A tryptophan on a proline-rich loop marks one edge of the binding site on this target, a DUF6968 domain-containing protein from Sphingomonadaceae. From there the site runs across the face of a helix to a strand with two lysines at or near one end.

Target sequence: MAGTGALPFVERVFEFDGGTLPVRFHTPVLQPGGEFRCYYCIEWPHGAKWKHACGLDGLQALILAMRSVHTLLIAHDLYSAGLLTWCDSADLDLPPAWPPYEPPSSD

Starting design, an 89-residue minibinder: GEEELEAALDIVARRVAYTMNFDEDEPDEYFERVLNIEMGSVNGPRPLSIDVLIRLTERIKRVYKEQGNAEQEEIIEKKLERLRERRAQ

Here is the predicted structure of the unmutated complex.
Amino acid sequence: MAGTGALPFVERVFEFDGGTLPVRFHTPVLQPGGEFRCYYCIEWPHGAKWKHACGLDGLQALILAMRSVHTLLIAHDLYSAGLLTWCDSADLDLPPAWPPYEPPSSD
Amino acid sequence: GEEELEAALDIVARRVAYTMNFDEDEPDEYFERVLNIEMGSVNGPRPLSIDVLIRLTERIKRVYKEQGNAEQEEIIEKKLERLRERRAQ
């Protein structure tokens, strides 16, 4: 059931190349191995791409899925061309691709 | 330094392998841009060298293997072979 045939939990529809790009996230699901998986789908015009992020709990899996979508969208050629936006902005309003690195304190 | 690069490669490879997966029809150039972005906060907005791309891709393959994810391991192996061919030219 998880990741297939289920309705999405939430979605965001981006502006893409004069049309739309739906991105859908599904409710994180506990796996037999003990990790949570958050399945997500980027519905590219030439074919939907299903992916998942793993986390220690459902919230972590969801946050990591959103962060991964952020990377996957800005990696697209049309993002740098200004043709992949949210609310007509290059700021896609997703969590950062990863947390900023802070080296350990010397004290 | 080399120690900091090694640590970054390990962190990024695990992150990619646990939060993403790739299909055979996704272009190699897209995969490489994803890797550049994931490494970018440590190294800044510059392309990774072919050697660093290969090292990172090798680690991603290793993590998928540790996961028992044979499908992703095979997809990454094909990308790795193409990177090695490019370096040899």

Every structure and every effect on binding described here is computed rather than measured.

In the starting model, Tyr18 and Thr19 end the binder's first helix beside the target strand. The following binder loop brings Asn21 to that strand and sets Asp23, Asp25 and Glu26 against target Lys49 and Lys51. The binder's second helix lays Tyr30, Arg33, Val34, Ile37 and Glu38 along the target helix, while binder Arg15 and Ser41 touch the tryptophan, target Trp98. Each step makes swaps in the current lead, the best binder so far, and is judged against it.

The first step is Tyr18→Met + Thr19→Trp, and its predicted effect is strongly negative. Met18 loses the tyrosine's main-chain hydrogen bond to target Cys54. Trp19 still touches target Leu64, but gives up the threonine's contacts with Ala53 and Tyr40 and its side-chain bond to Ser68. An indole may be too bulky here, though either swap could be responsible.

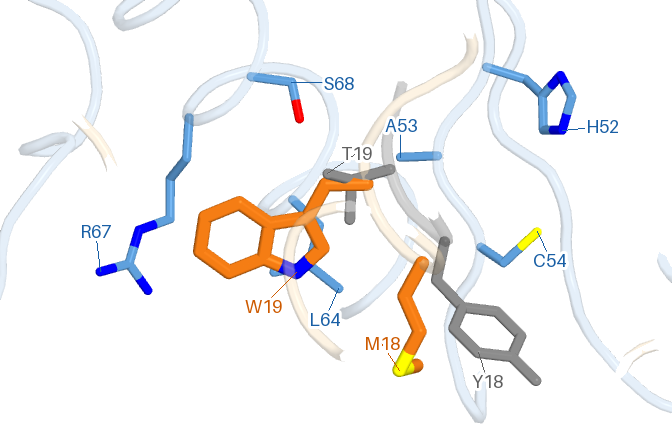
Thr19→Trp and Tyr18→Met near target Ala53, Cys54, Leu64 and Ser68, with old side chains gray, new ones orange and target residues blue. In every panel, a dashed line is a polar contact in that particular model; the text goes by what most predictions agree on, which may be fewer bonds.

With Arg15→Asp + Ile37→Gln, the modelled interaction gets much weaker. Asp15 turns a like-charge encounter with target Arg67 into a salt bridge, but leaves Trp98. Gln37 trades packing against target Ala75 for a backbone hydrogen bond to Trp98, and binder Thr19 and Asn21 both lose hydrogen bonds. An attractive new charge pair evidently cannot offset the other changes.

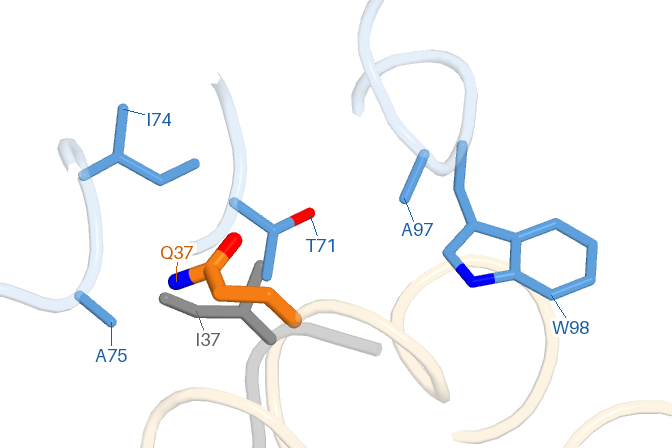
Ile37→Gln beside target Thr71, Ile74, Ala75 and Trp98.

Asn21→Asp + Ser41→Ala has a large negative predicted effect. The amide of Asn21 bonds to the backbone of target Trp50 and His52, whereas aspartate, which has no side-chain hydrogen to donate, pairs with target Lys51. Binder Asp25 and Glu26 lose their salt bridges, perhaps because too many acids now compete. Ala41 shifts from target Trp98 to Ala97 and may share the blame.

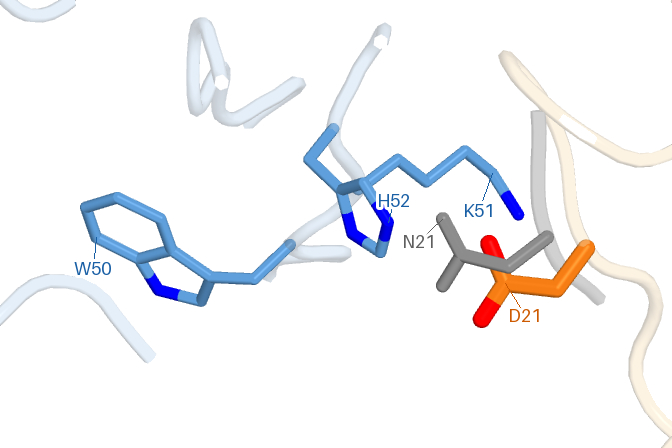
Asn21→Asp beside target Trp50, Lys51 and His52.

Next comes Tyr18→Arg + Tyr30→Ser, which greatly weakens the modelled interaction. The binder can no longer be placed reliably, so only the old contacts offer a clue: Tyr18 bonds to the main chain of target Cys54, and Tyr30 rests on target Leu72, Ala75 and His76.

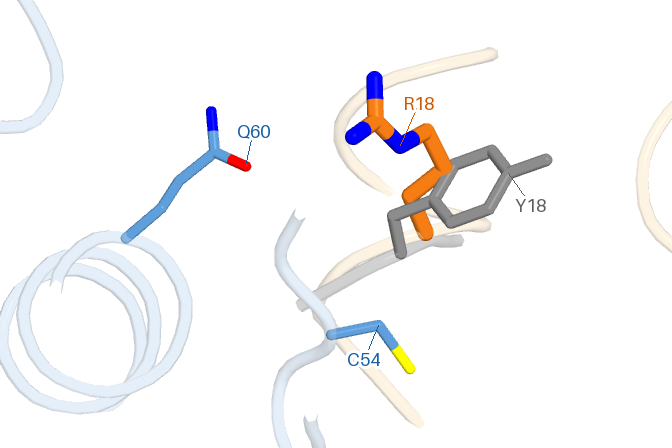
Tyr18→Arg with target Cys54 and Gln60.

For Arg15→Gln + Asp25→Asn, the predicted effect is negative. Gln15 removes the positive charge near target Arg67, but loses Trp98 and only grazes the target helix. Neutral Asn25 cannot keep the salt bridge to target Lys49, and the main-chain bond from binder Tyr18 to target Cys54 also disappears.

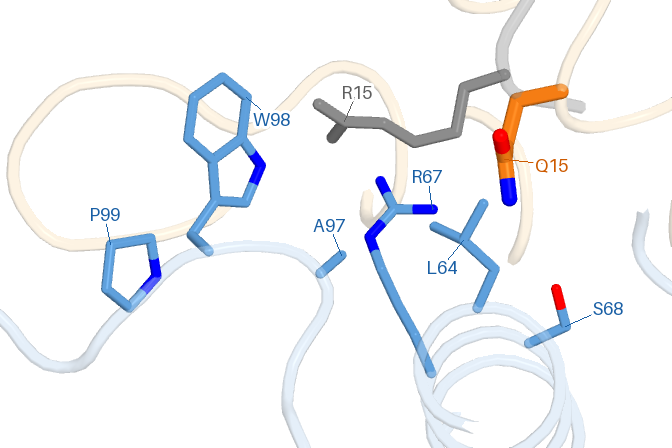
Arg15→Gln among target Leu64, Arg67, Ser68 and Trp98.

Asp25→Glu on its own makes the modelled interaction far weaker. The charge is unchanged, yet the longer side chain fails to hold target Lys49. Binder Glu26 also loses its salt bridge, and Asn21 its two bonds to the target backbone, suggesting that one extra methylene can unsettle the loop.

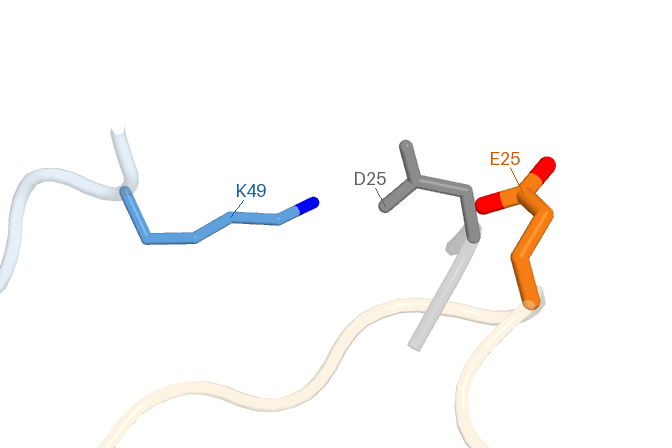
Asp25→Glu next to target Lys49.

The predicted effect of Glu26→Leu is sharply negative. Leucine cannot replace the salt bridge to target Lys51 and finds no lasting partner. Binder Asp25 lets go of target Lys49, and binder Asn21 of target Trp50, so these loop contacts appear to depend on one another.

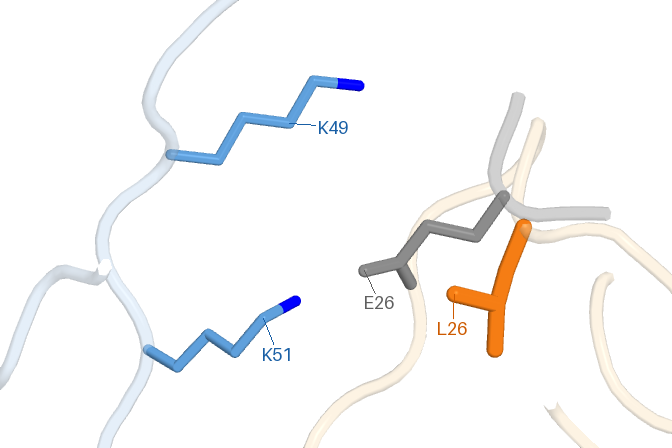
Glu26→Leu with target Lys49 and Lys51.

Arg15→Trp leaves the modelled interaction much weaker. The indole lies against target Leu64 and Arg67 instead of Trp98, and the like-charge pairing is gone. However, binder Thr19 loses target Tyr40 and Ala53, and binder Asn21 loses Trp50. The new packing may come at the expense of the fit along the strand.

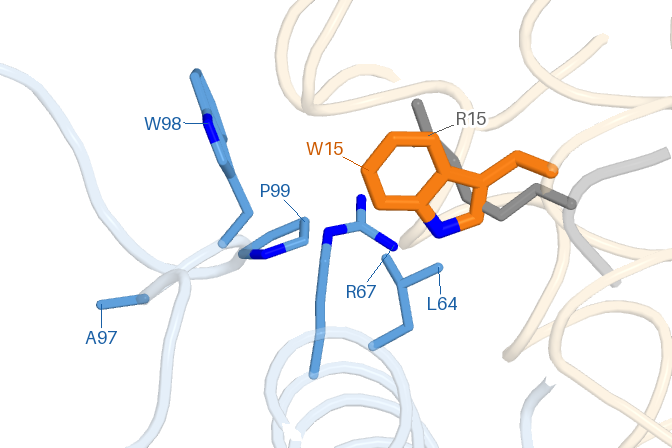
Arg15→Trp near target Leu64, Arg67 and Trp98.

Under Thr19→His, the predicted effect is strongly negative. Histidine gains a hydrogen bond to the backbone of target Cys54 but loses Ala53, Tyr40 and the side-chain bond to Ser68. Binder Asn21 also loses both bonds to the target backbone. As with tryptophan, a ring seems too large for this spot between strand and helix.

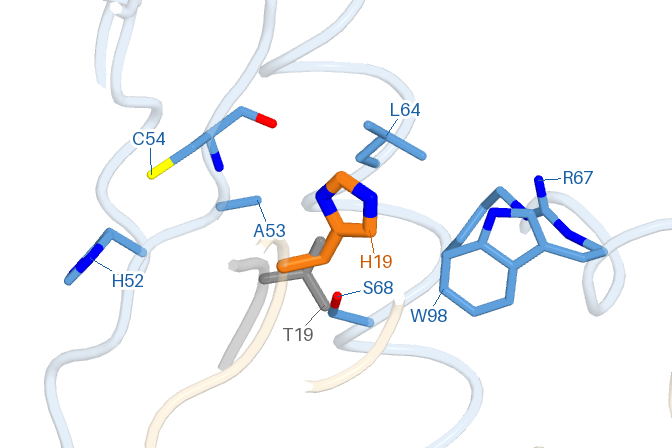
Thr19→His among target Ala53, Cys54, Leu64 and Ser68.

Tyr18→Phe removes a single hydroxyl, and the modelled interaction gets weaker. The main-chain bond to target Cys54 survives, while farther away binder Val34 and Ser41 slip off target Thr71 and Trp98, respectively. The local contacts do not explain why the hydroxyl matters.

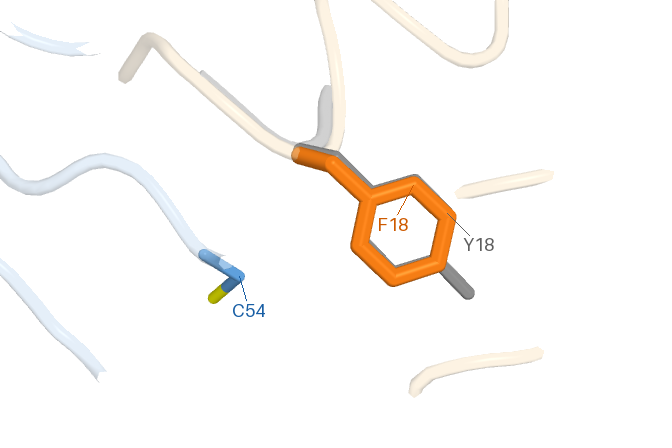
Tyr18→Phe beside target Cys54.

Asn21→Gln adds a single methylene, and the modelled interaction gets stronger. Glutamine gives up the bond to target Trp50, keeps those to Lys51 and His52, and now packs against His52 as well as Lys51. Binder Asp23 gains packing on target Lys49, although binder Met20 and Val34 leave Thr71. The longer amide probably fits the strand better while still donating a hydrogen bond, which aspartate cannot do. This variant becomes the current lead.

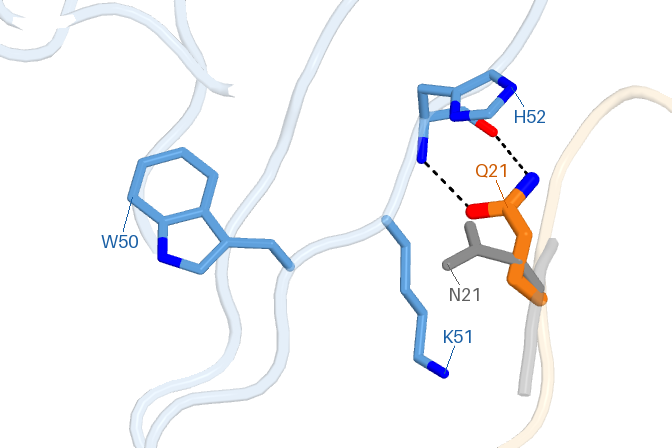
Asn21→Gln alongside target Trp50, Lys51 and His52.

On that background, Thr19→Asn has an essentially neutral predicted effect. Asparagine preserves the packing on target Ala53 and Leu64 and the backbone bonds to Tyr40 and Ser68. Its side chain bonds to the main chain of target Cys54 in place of Ser68, apparently an even trade. The current lead keeps Thr19.

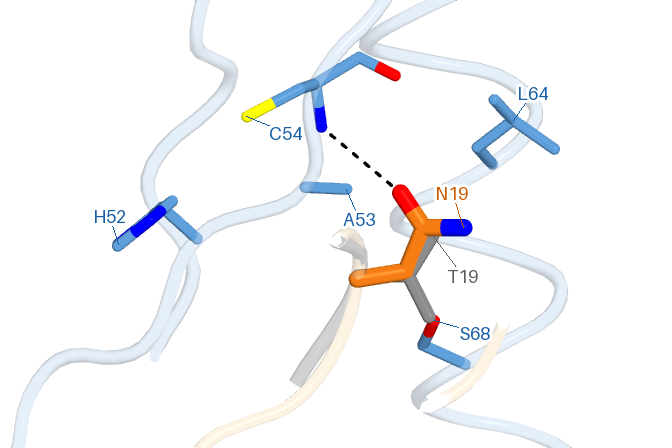
Thr19→Asn among target Ala53, Cys54, Leu64 and Ser68.

With Tyr30→Ala, the modelled interaction becomes far weaker. Tyrosine covers target Leu72, Ala75 and His76 and hydrogen-bonds to the Leu72 backbone, whereas alanine merely brushes Ala75. Binder Val34 regains target Thr71, but that seems a poor substitute for a ring that supplies both packing and a polar anchor.

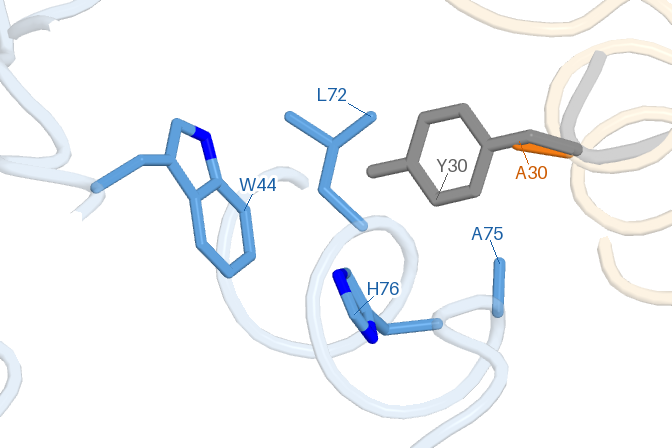
Tyr30→Ala facing target Leu72, Ala75 and His76.

The pair Ile37→Phe + Glu38→Gly has a negative predicted effect. Phe37 keeps target Ile74 and Ala75 but loses Thr71, and Gly38 gives up both packing and a hydrogen bond at that same threonine. Glycine may also loosen the binder helix. New contacts from binder Val16 and Met20 to target Trp98 do not make up the difference.

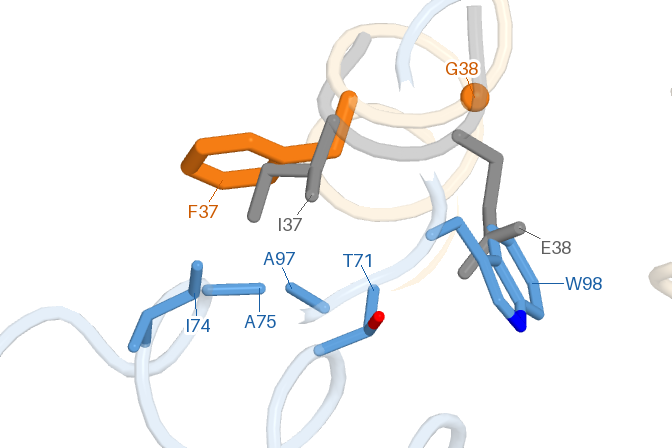
Ile37→Phe and Glu38→Gly near target Thr71, Ile74, Ala75 and Trp98.

For Thr19→Asn + Asn43→Leu, the predicted effect is positive. Asn19 again bonds to the backbone of target Cys54, while residue 43 has no steady contact with the target before or after. Binder Pro45 now rests on target Tyr101 and binder Met20 returns to Thr71, though binder Asp23 loses its salt bridge to Lys49. Since Asn19 alone is neutral, the gain likely comes from Leu43 or the combination, perhaps by repositioning the loop that carries Pro45. Both swaps join Gln21 in the current lead.

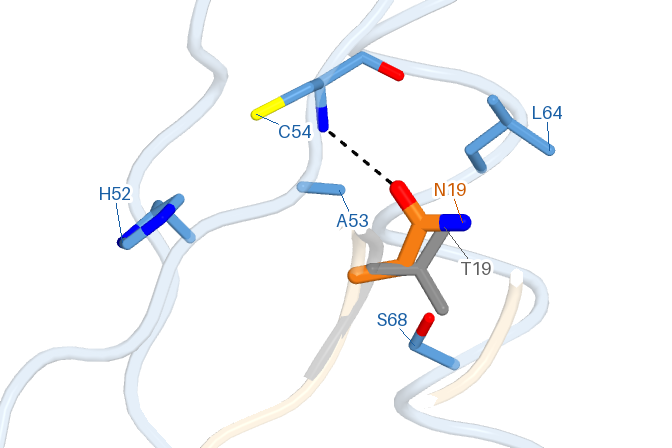
Thr19→Asn with target His52, Ala53, Cys54, Leu64 and Ser68.

Arg33→Tyr makes the modelled interaction much weaker. Arginine lies against target Ala75 and hydrogen-bonds to its backbone at the end of the helix, a role that a rigid ring may be unable to fill. The variant yields no dependable bound structure in which to check this.

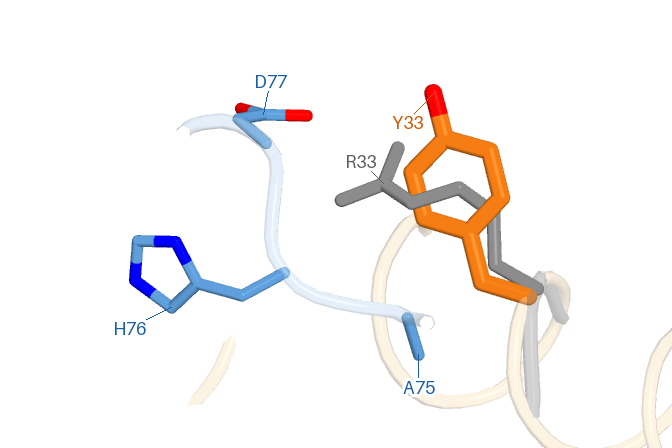
Arg33→Tyr, laid onto the earlier design's pose, near target Ala75, His76 and Asp77.

Arg15→Pro + Asp23→Tyr has a heavily negative predicted effect. The binder's placement becomes uncertain, so new contacts cannot be read. Proline may distort the first helix, and tyrosine puts a bulky ring where a small acid meets target Lys49, but the two effects cannot be separated.

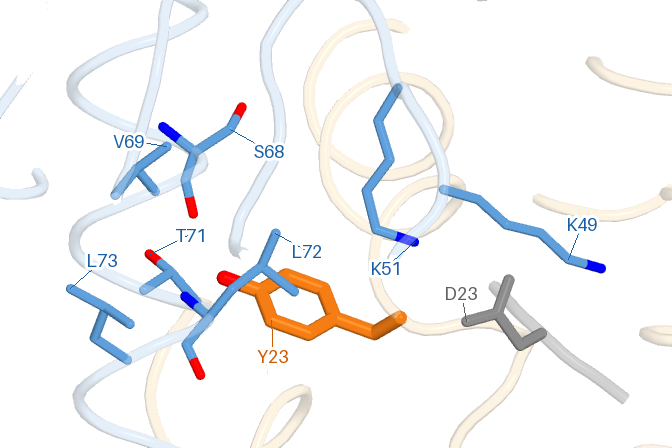
Asp23→Tyr, laid onto the earlier design's pose, with target Lys49, Lys51 and Leu72.

After Glu38→Asp, the modelled interaction is far weaker. Glutamate touches and hydrogen-bonds to target Thr71, whereas aspartate bonds to target Gln60 with the binder in a shifted position. The shorter acid plausibly cannot reach the original partner.

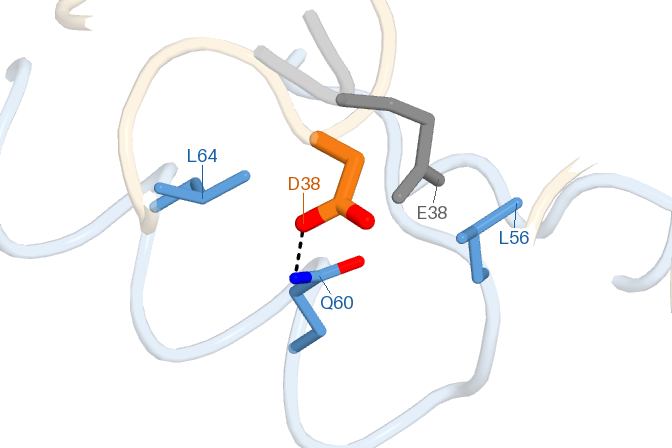
Glu38→Asp, with the old binder laid onto the new pose, near target Leu56, Gln60 and Leu64.

The predicted effect of Arg15→Leu + Arg33→Trp is strongly negative. No trustworthy bound arrangement emerges. Losing the hold of Arg33 on target Ala75 would fit the tyrosine result, although Leu15 may also contribute.

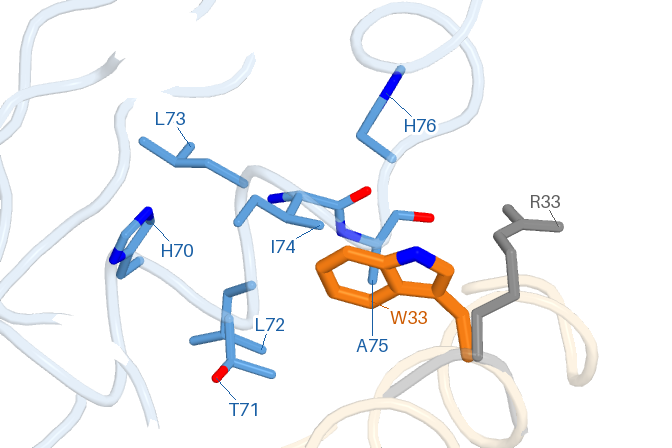
Arg33→Trp, laid onto the earlier design's pose, beside target Ile74, Ala75 and His76.

The best design overall carries Thr19→Asn + Asn21→Gln + Asn43→Leu, and its modelled interaction is much stronger than that of the starting design.

Final sequence: GEEELEAALDIVARRVAYNMQFDEDEPDEYFERVLNIEMGSVLGPRPLSIDVLIRLTERIKRVYKEQGNAEQEEIIEKKLERLRERRAQ

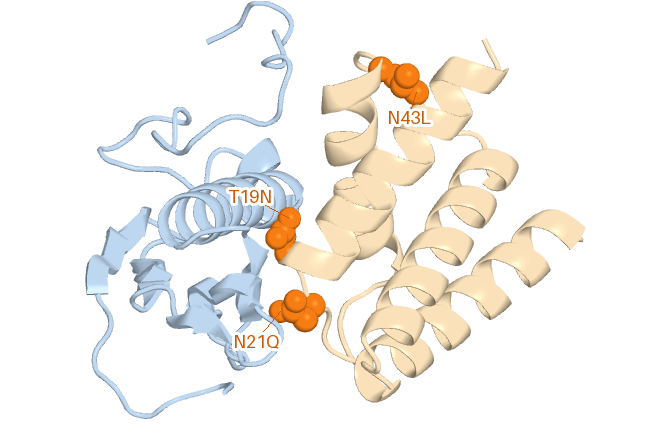
The whole final complex, with the target pale blue, the binder pale orange and side chains that differ from the start as orange spheres.

The predictions favor a binder that holds the target's strand and helix together. Along the strand, they favor tyrosine at binder position 18, with its main chain bonded to target Cys54, a small polar residue such as asparagine or threonine at 19, and glutamine at 21 against target Lys51 and His52. Along the helix, they favor binder Tyr30 and Arg33, which combine packing with bonds to the target backbone, and the full reach of Glu38 to target Thr71. Binder Ile37 supplies nonpolar packing, though it is never tested alone, and Leu43 appears to help indirectly alongside Asn19.

The swaps to avoid, by these predictions, are rings at binder positions 19 and 33 and shorter side chains at 30 and 38. Binder Asp25 and Glu26 are best left alone, since changing either is costly in the starting design, even though their salt bridges do not feature in the final interface. The same caution applies to binder Arg15: despite the like charge of target Arg67 nearby, every variant that replaces it is predicted to bind more weakly.